# Side-chain swaps in an antibody Fv against holo-[acyl-carrier-protein] synthase

The target is holo-[acyl-carrier-protein] synthase from Eubacteriales: MIGVDMVEIERIKKLIEKNERFIERNFSEKERILFREKANPLQSISANFAGKEAVSKVFGTGIRGFNLNDISIERDDLGKPIVVLYNGALEQARRQRIQRVELSLSHTSEHAIAFAIAIFETT

The starting Fv, numbered sequentially along each chain, is: VH: QVQLVQSGAEVKKPGASVKVSCKASGYDITLDLIHWVRQAPGQGLEWMGEILPLLGFTNYNEKFNTRVTMTRDTSTSTVYMELSSLRSEDTAVYYCVLGAGSRSSSAFDYWGQGTTVTVSS VL: DIQLTQSPSFLSASVGDRVTITCSASTSVKYVEWYQQKPGKAPKLLIYTTSNLQSGVPSRFSGSGSGTEFTLTISSLQPEDFATYYCHQDSSKSATFGQGTKLEIK

Backbone model:
Amino acid sequence: MIGVDMVEIERIKKLIEKNERFIERNFSEKERILFREKANPLQSISANFAGKEAVSKVFGTGIRGFNLNDISIERDDLGKPIVVLYNGALEQARRQRIQRVELSLSHTSEHAIAFAIAIFETT
Amino acid sequence: QVQLVQSGAEVKKPGASVKVSCKASGYDITLDLIHWVRQAPGQGLEWMGEILPLLGFTNYNEKFNTRVTMTRDTSTSTVYMELSSLRSEDTAVYYCVLGAGSRSSSAFDYWGQGTTVTVSS
Amino acid sequence: DIQLTQSPSFLSASVGDRVTITCSASTSVKYVEWYQQKPGKAPKLLIYTTSNLQSGVPSRFSGSGSGTEFTLTISSLQPEDFATYYCHQDSSKSATFGQGTKLEIK
Repeated sequence: MIGVDMVEIERIKKLIEKNERFIERNFSEKERILFREKANPLQSISANFAGKEAVSKVFGTGIRGFNLNDISIERDDLGKPIVVLYNGALEQARRQRIQRVELSLSHTSEHAIAFAIAIFETT
Repeated sequence: QVQLVQSGAEVKKPGASVKVSCKASGYDITLDLIHWVRQAPGQGLEWMGEILPLLGFTNYNEKFNTRVTMTRDTSTSTVYMELSSLRSEDTAVYYCVLGAGSRSSSAFDYWGQGTTVTVSS
Repeated sequence: DIQLTQSPSFLSASVGDRVTITCSASTSVKYVEWYQQKPGKAPKLLIYTTSNLQSGVPSRFSGSGSGTEFTLTISSLQPEDFATYYCHQDSSKSATFGQGTKLEIK
């Protein structure tokens, strides 16, 4: 299953500016550490938002039975995005026999885009 | 001139579902989170969850996570809260709330008029 | 989850009294909000971000505190102040309210 999402960075900026606790509530601790390490985290925040939406579309159920911070968009040592699922999101993936979700992120100055694909269990 | 207008009172049987609407006027709901708070008769306030209308993302109180669904229709400036598998303890007034202040969405300065949901067996 | 415990749960006072309501958090929180609710009505925001007075709220209301202990003070109680008061925090994954303090006329 495939999910695609795109977000306008300026709208994410306005949302963050009005909602001081929004980052703390909707992003995992590892994601928040990633953002604090950047001088200008807005593109990374926007890309991770698009990533969470794309991953939720892979499930096909929308965001039901889990919270947004249960989908953690992290980076490996080379900067490649890694999807880590927790709690209800992990349980949803297990019910659908999804082994993992692969993710690609990109952006312009105005938009962030995410592409997610499920890798299913084989036996 | 921000106003939140909710759908009317509901009477339900145990096991049914209820869907409450909340229409905003005088405000662009895509700029903020919209929350749902309930209050059982003679009881305190209980936060149920929030929705980000811009993207449709939700964050639910764990107590309700398996039974609550929040949705939106940005074209009509409306959000919805649906609570399934109703029990008598779900009898309450349900409020949609908005923090329209420039600094914090957690400071709930606009409340809907409330929707009374009665669950009787 | 962060638990908020208000003290006292019930308070009887006279017009003109100075009233203090305490909100204790089970772990440190950044800010609390205070709300006033009268019977049959939705809550009304009084104080946001611990100490900031909401527009249209009389200056006899004030908020203070930090960490795990927060207070709402009414410097000279008026007849319209008899209501139930709630503290609220939003620094965890779930927002929480205190159990409420009912303030009645003596």

All structures and effects on binding are computed predictions, not measurements.

## Light CDR1 and heavy CDR1

The first trial, light Y31S, replaces a tyrosine that only grazes target Glu20 and Arg21. The swap is predicted to be tolerated, and the starting design remains the baseline. Serine makes no stable contact, and heavy Thr69 loses its hydrogen bond to target Arg64. The ring appears to contribute little.

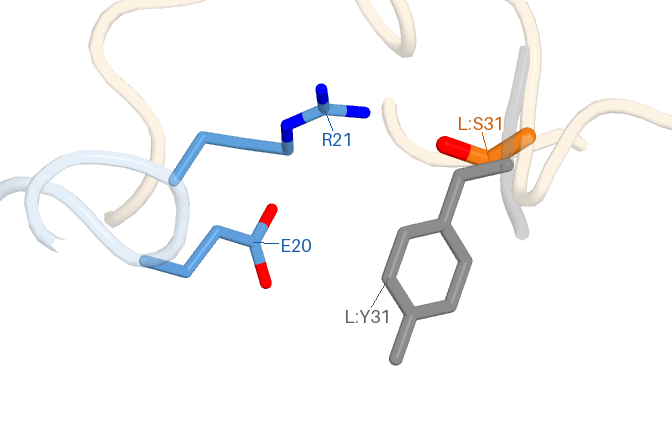
Light Y31S, with the old side chain in gray, the new one in orange and target Glu20 and Arg21 in blue. Throughout, dashed lines are the polar contacts of just the one model drawn; only those that persist from model to model count as bonds in the text.

Heavy D28Q neutralizes an aspartate in marginal contact with target Arg11. The modelled interaction gets much weaker. No reliable binding pose emerges, so lost charge attraction is only a possible explanation.

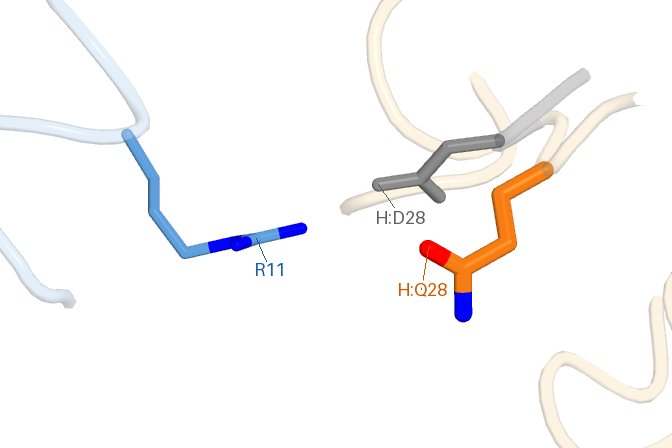
Heavy D28Q near target Arg11, with the variant superposed on the earlier pose.

Heavy L33Y replaces a leucine that brushes target Asn19. It is predicted to strengthen binding and enters the baseline. Tyrosine hydrogen-bonds to target Asn26, although heavy Leu52 loses contact with target Phe22. Its hydroxyl probably helps by reaching a polar partner unavailable to leucine.

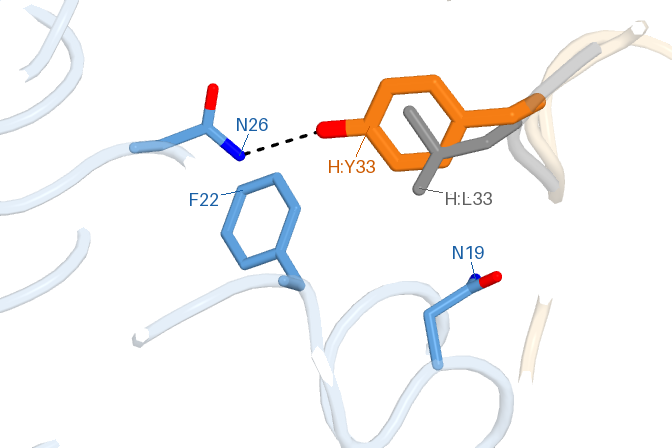
Heavy L33Y with target Asn19, Phe22 and Asn26.

## Heavy CDR2 and the CDR3 loops

Heavy F57L removes a ring lying against target Phe49, Glu53, Ile63 and Leu68. The modelled interaction gets stronger, and the swap is kept. Leucine packs against target Phe22, Phe49 and Leu68, and heavy Leu52 and Leu55 also reach Phe22. The smaller side chain may let the loop settle into this hydrophobic patch, outweighing the loss of polar bonds from heavy Asp28 and Thr30 to target Arg11.

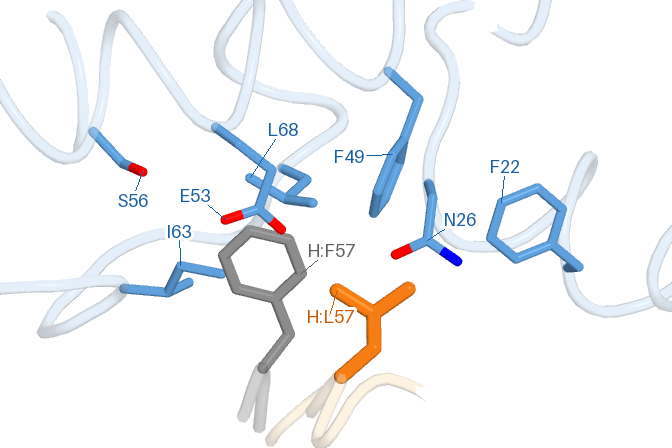
Heavy F57L among target residues including Phe22, Phe49, Glu53, Ile63 and Leu68.

Light S94P changes a CDR3 serine that skims target Arg25. This is predicted to be severely damaging. Proline makes no lasting contact and the pose shifts: heavy CDR1 gains polar bonds, but heavy Leu52, Leu55 and Leu57 all leave target Phe22. Proline's constrained backbone may reshape the light loop and so displace the hydrophobic contacts.

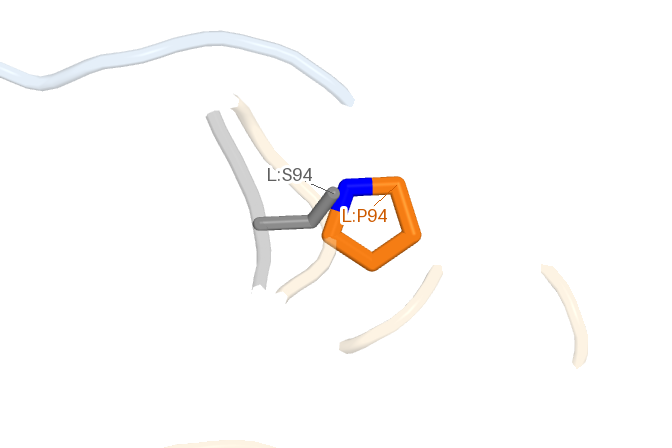
Light S94P, with the old binder superposed on the new pose and no target residue close enough to show.

Heavy L54F/S104P alters both CDR2 and CDR3. Leu54 rests against target Arg11 and forms a backbone hydrogen bond with it, while Ser104 grazes target Glu20. Predicted binding is essentially unchanged, and neither swap is kept. Phe54 contacts target Arg11 and Leu15 without that bond, Pro104 stays peripheral, and heavy His35 gains a hydrogen bond to target Arg21. Gains and losses may cancel.

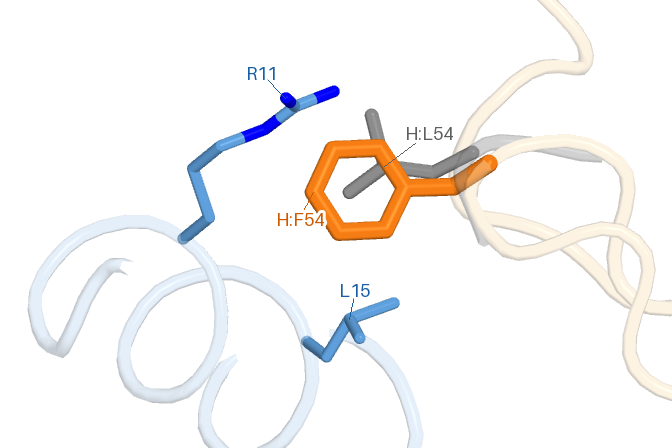
Heavy L54F with target Arg11 and Leu15.

Heavy R103Y exchanges a CDR3 arginine that has no stable target partner. The swap is predicted to be tolerated, leaving the baseline as it is. Tyrosine finds no partner either, which suggests that this side chain matters little, though heavy Leu52 loses contact with target Phe22.

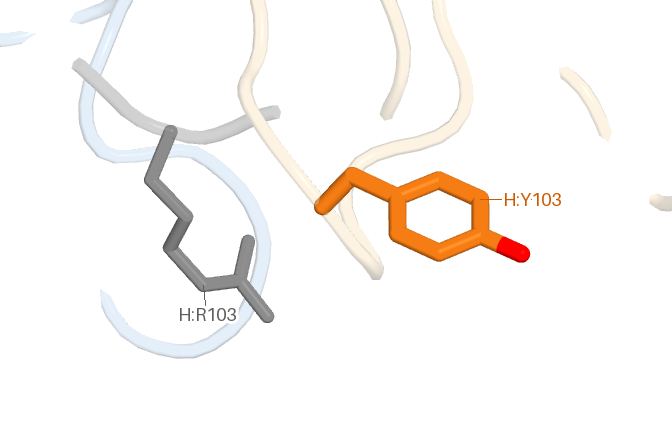
Heavy R103Y, with the old binder superposed on the new pose and no target residue within range.

## Heavy CDR1 and CDR3 around target Lys18 to Asn26

Heavy D32G removes an aspartate that forms a salt bridge with target Lys18. It is predicted to weaken binding. Glycine only brushes target Leu15 and Asn19, heavy Leu31 leaves Lys18, and heavy Leu52 and Leu55 leave target Phe22. The missing charge pair and a looser backbone could both contribute.

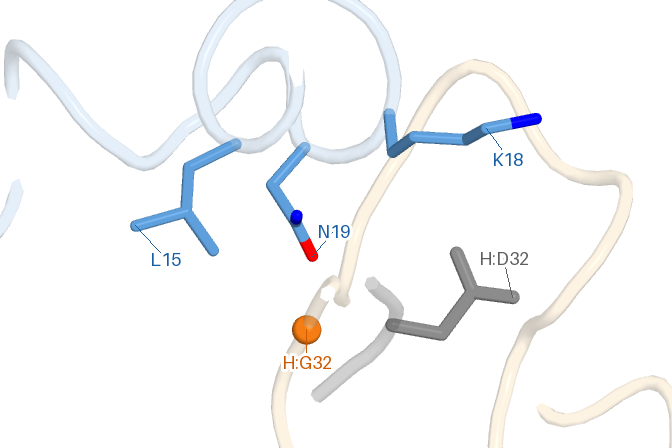
Heavy D32G with target Leu15, Lys18 and Asn19.

In heavy Y33R, the outgoing tyrosine lies against target Asn19 and Arg21 and hydrogen-bonds to Asn26. The modelled interaction becomes far weaker. The variant cannot be placed reliably, but a positive charge plausibly suits this site poorly, with target Arg21 and Arg25 nearby.

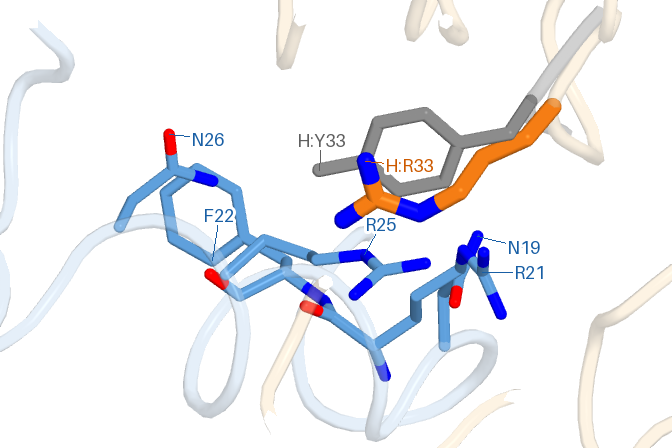
Heavy Y33R superposed on the earlier pose, with target Asn19, Arg21, Phe22, Arg25 and Asn26.

Heavy G99S adds a side chain where glycine has no consistent target contact. The swap is predicted to be advantageous and is carried forward. Serine touches target Arg21 only lightly, and heavy Leu52 loses target Phe22, so the contacts do not readily explain the gain.

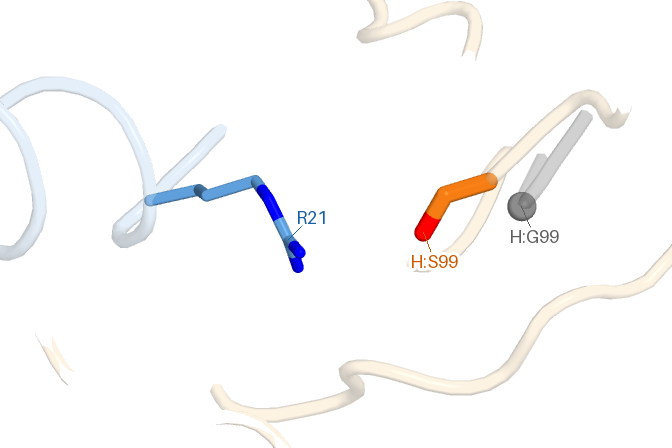
Heavy G99S with target Arg21.

Heavy S104P now comes alone, replacing a serine with no steady partner in this baseline. The modelled interaction strengthens, and proline stays. It merely skims target Glu20 and Arg21, but heavy Tyr33 moves its packing from Arg21 to Arg25. Heavy Leu52 takes over target Phe22 from heavy Leu57, and heavy Asn65 hydrogen-bonds to the backbone of target Gly65. Proline may act by stiffening CDR3; its earlier neutral result could reflect the accompanying L54F or the absence of G99S.

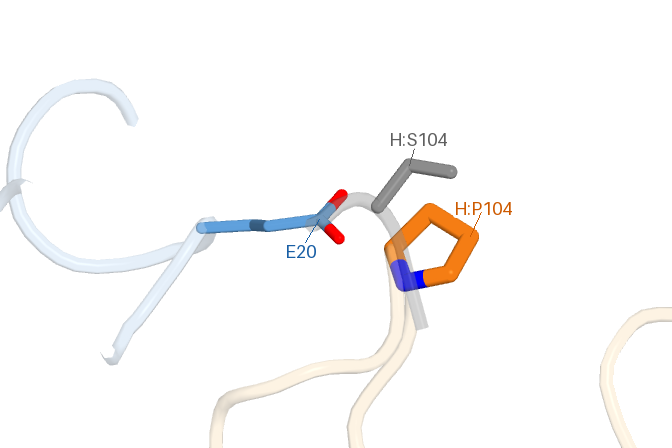
Heavy S104P with target Glu20.

Heavy Y33W enlarges the ring that contacts target Asn19 and Arg25 and hydrogen-bonds to Asn26. This swap is predicted to be damaging. Tryptophan still lies against Arg25 but bonds to Asn19 instead of Asn26. Together with the leucine and arginine results, this points to tyrosine's reach to Asn26 as the useful feature.

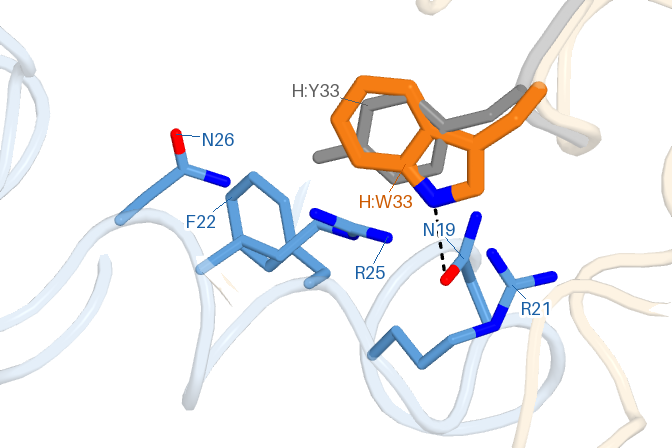
Heavy Y33W with target Asn19, Arg21, Phe22, Arg25 and Asn26.

## Heavy CDR2 and CDR3 around target Leu15 to Arg25

Heavy L52G strips away a side chain packed against target Leu15 and Phe22. It is predicted to weaken binding greatly. Glycine holds no contact, the pose shifts, and heavy Leu31 loses target Leu15, Lys18 and Asn19. Heavy Pro53 and Leu54 move onto Leu15 but apparently cannot replace the missing hydrophobic bulk.

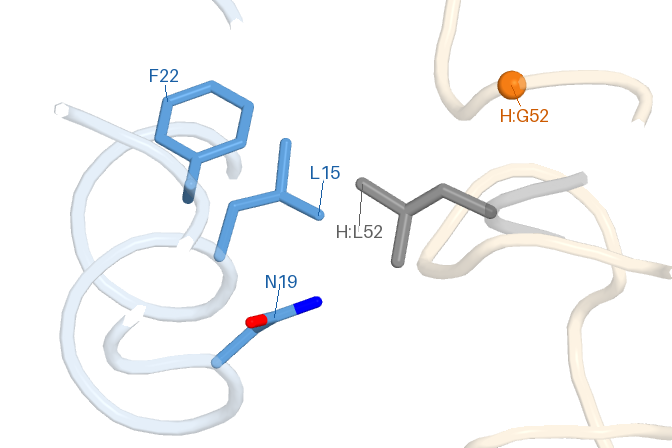
Heavy L52G with target Leu15, Asn19 and Phe22.

Heavy G101Y replaces a glycine whose backbone hydrogen-bonds to that of target Glu20. The modelled interaction weakens sharply. That bond disappears, tyrosine only grazes target Lys18, and heavy Ser99 and Ala100 lose hydrogen bonds to target Arg21. The ring is probably too large for such a close backbone approach.

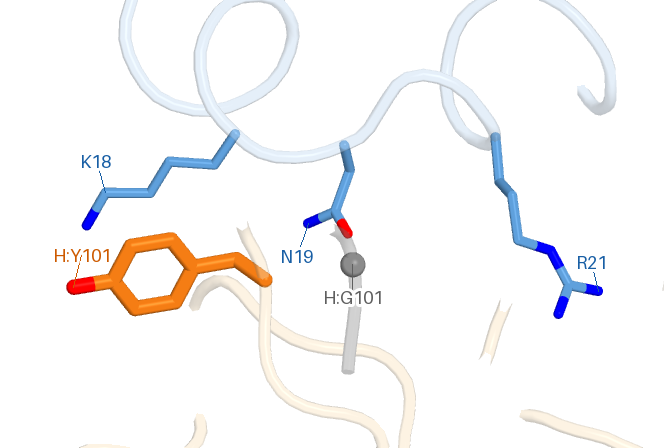
Heavy G101Y with target Lys18, Asn19 and Arg21.

Heavy E50D shortens the glutamate that forms a salt bridge with target Arg25. It is predicted to be tolerated but is not adopted. Aspartate preserves the bridge, although heavy Ser106 and light Asp90 lose their bonds to the same arginine. Charge may matter more than length here.

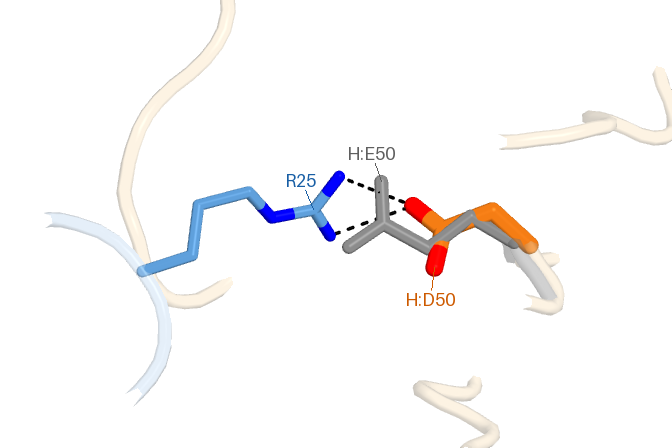
Heavy E50D with target Arg25.

Heavy G101T puts a branched side chain on the glycine bonded to the backbone of target Glu20. The swap is predicted to weaken binding. Threonine loses that bond and barely reaches target Lys18, while heavy Ser99 loses its hydrogen bond to target Arg21. Even this moderate bulk seems to disturb the loop's fit.

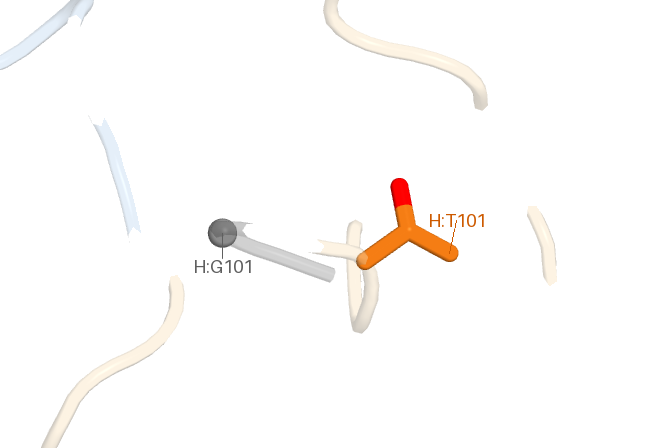
Heavy G101T, with the old binder superposed on the new pose and no target residue near enough to draw.

Heavy G101A/S106G changes the same glycine along with a serine that hydrogen-bonds to target Arg21 and Arg25 and rests against Arg21. The pair is predicted to be advantageous and joins the baseline. Ala101 keeps the backbone bond to target Glu20 and adds packing against Asn19, while Gly106 only brushes Arg21. Heavy Leu31, Leu54 and Leu55 gain contacts with target Lys14, Leu15 and Arg11, respectively. A methyl group may fit where larger groups do not, but neither swap can be credited alone.

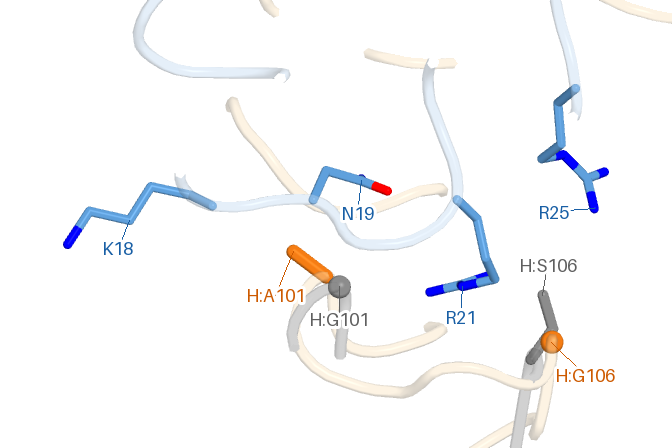
Heavy G101A/S106G with target Lys18, Asn19, Arg21 and Arg25.

## The whole interface

The best design carries heavy L33Y/F57L/G99S/G101A/S104P/S106G and is predicted to bind far more strongly than the starting Fv, with a confidently modelled interface.

Its sequence is: VH: QVQLVQSGAEVKKPGASVKVSCKASGYDITLDYIHWVRQAPGQGLEWMGEILPLLGLTNYNEKFNTRVTMTRDTSTSTVYMELSSLRSEDTAVYYCVLSAASRPSGAFDYWGQGTTVTVSS VL: DIQLTQSPSFLSASVGDRVTITCSASTSVKYVEWYQQKPGKAPKLLIYTTSNLQSGVPSRFSGSGSGTEFTLTISSLQPEDFATYYCHQDSSKSATFGQGTKLEIK

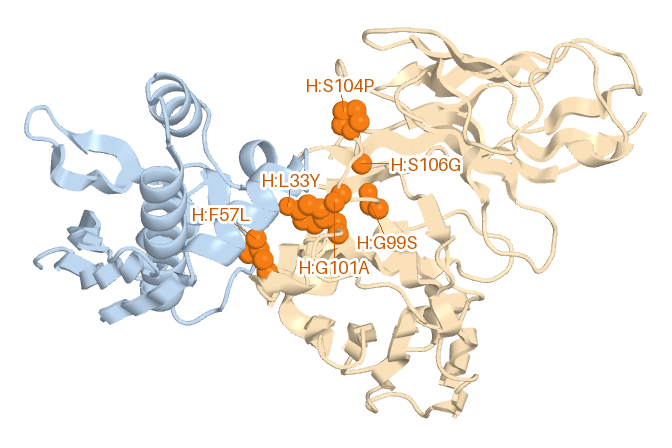
The final complex, with the target in pale blue, the binder in pale orange and side chains that differ from the start as orange spheres.

The predictions favor aliphatic side chains over the hydrophobic surface formed by target Leu15, Phe22, Phe49 and Leu68. Heavy Leu31, Leu52, Leu54, Leu55 and Leu57 cover it, with leucine preferred to glycine at 52 and to phenylalanine at 57. Alongside, they favor heavy Tyr33 for target Asn26 and acidic partners for basic target residues: heavy Asp32 near Lys18, and either acid at heavy 50 for Arg25, which light Asp90 also engages.

In heavy CDR3, the favored combination is Ser99, Ala101, Pro104 and Gly106, with the loop forming backbone hydrogen bonds to target Glu20 and Arg21. Heavy framework contacts with target Arg64 and a salt bridge from light Lys93 to target Asp70 extend the modelled interface, though no swap tests them directly.

The predictions argue against bulky or branched residues at heavy 101, arginine or tryptophan at heavy 33, glycine at heavy 32 or 52, glutamine at heavy 28, and proline at light 94.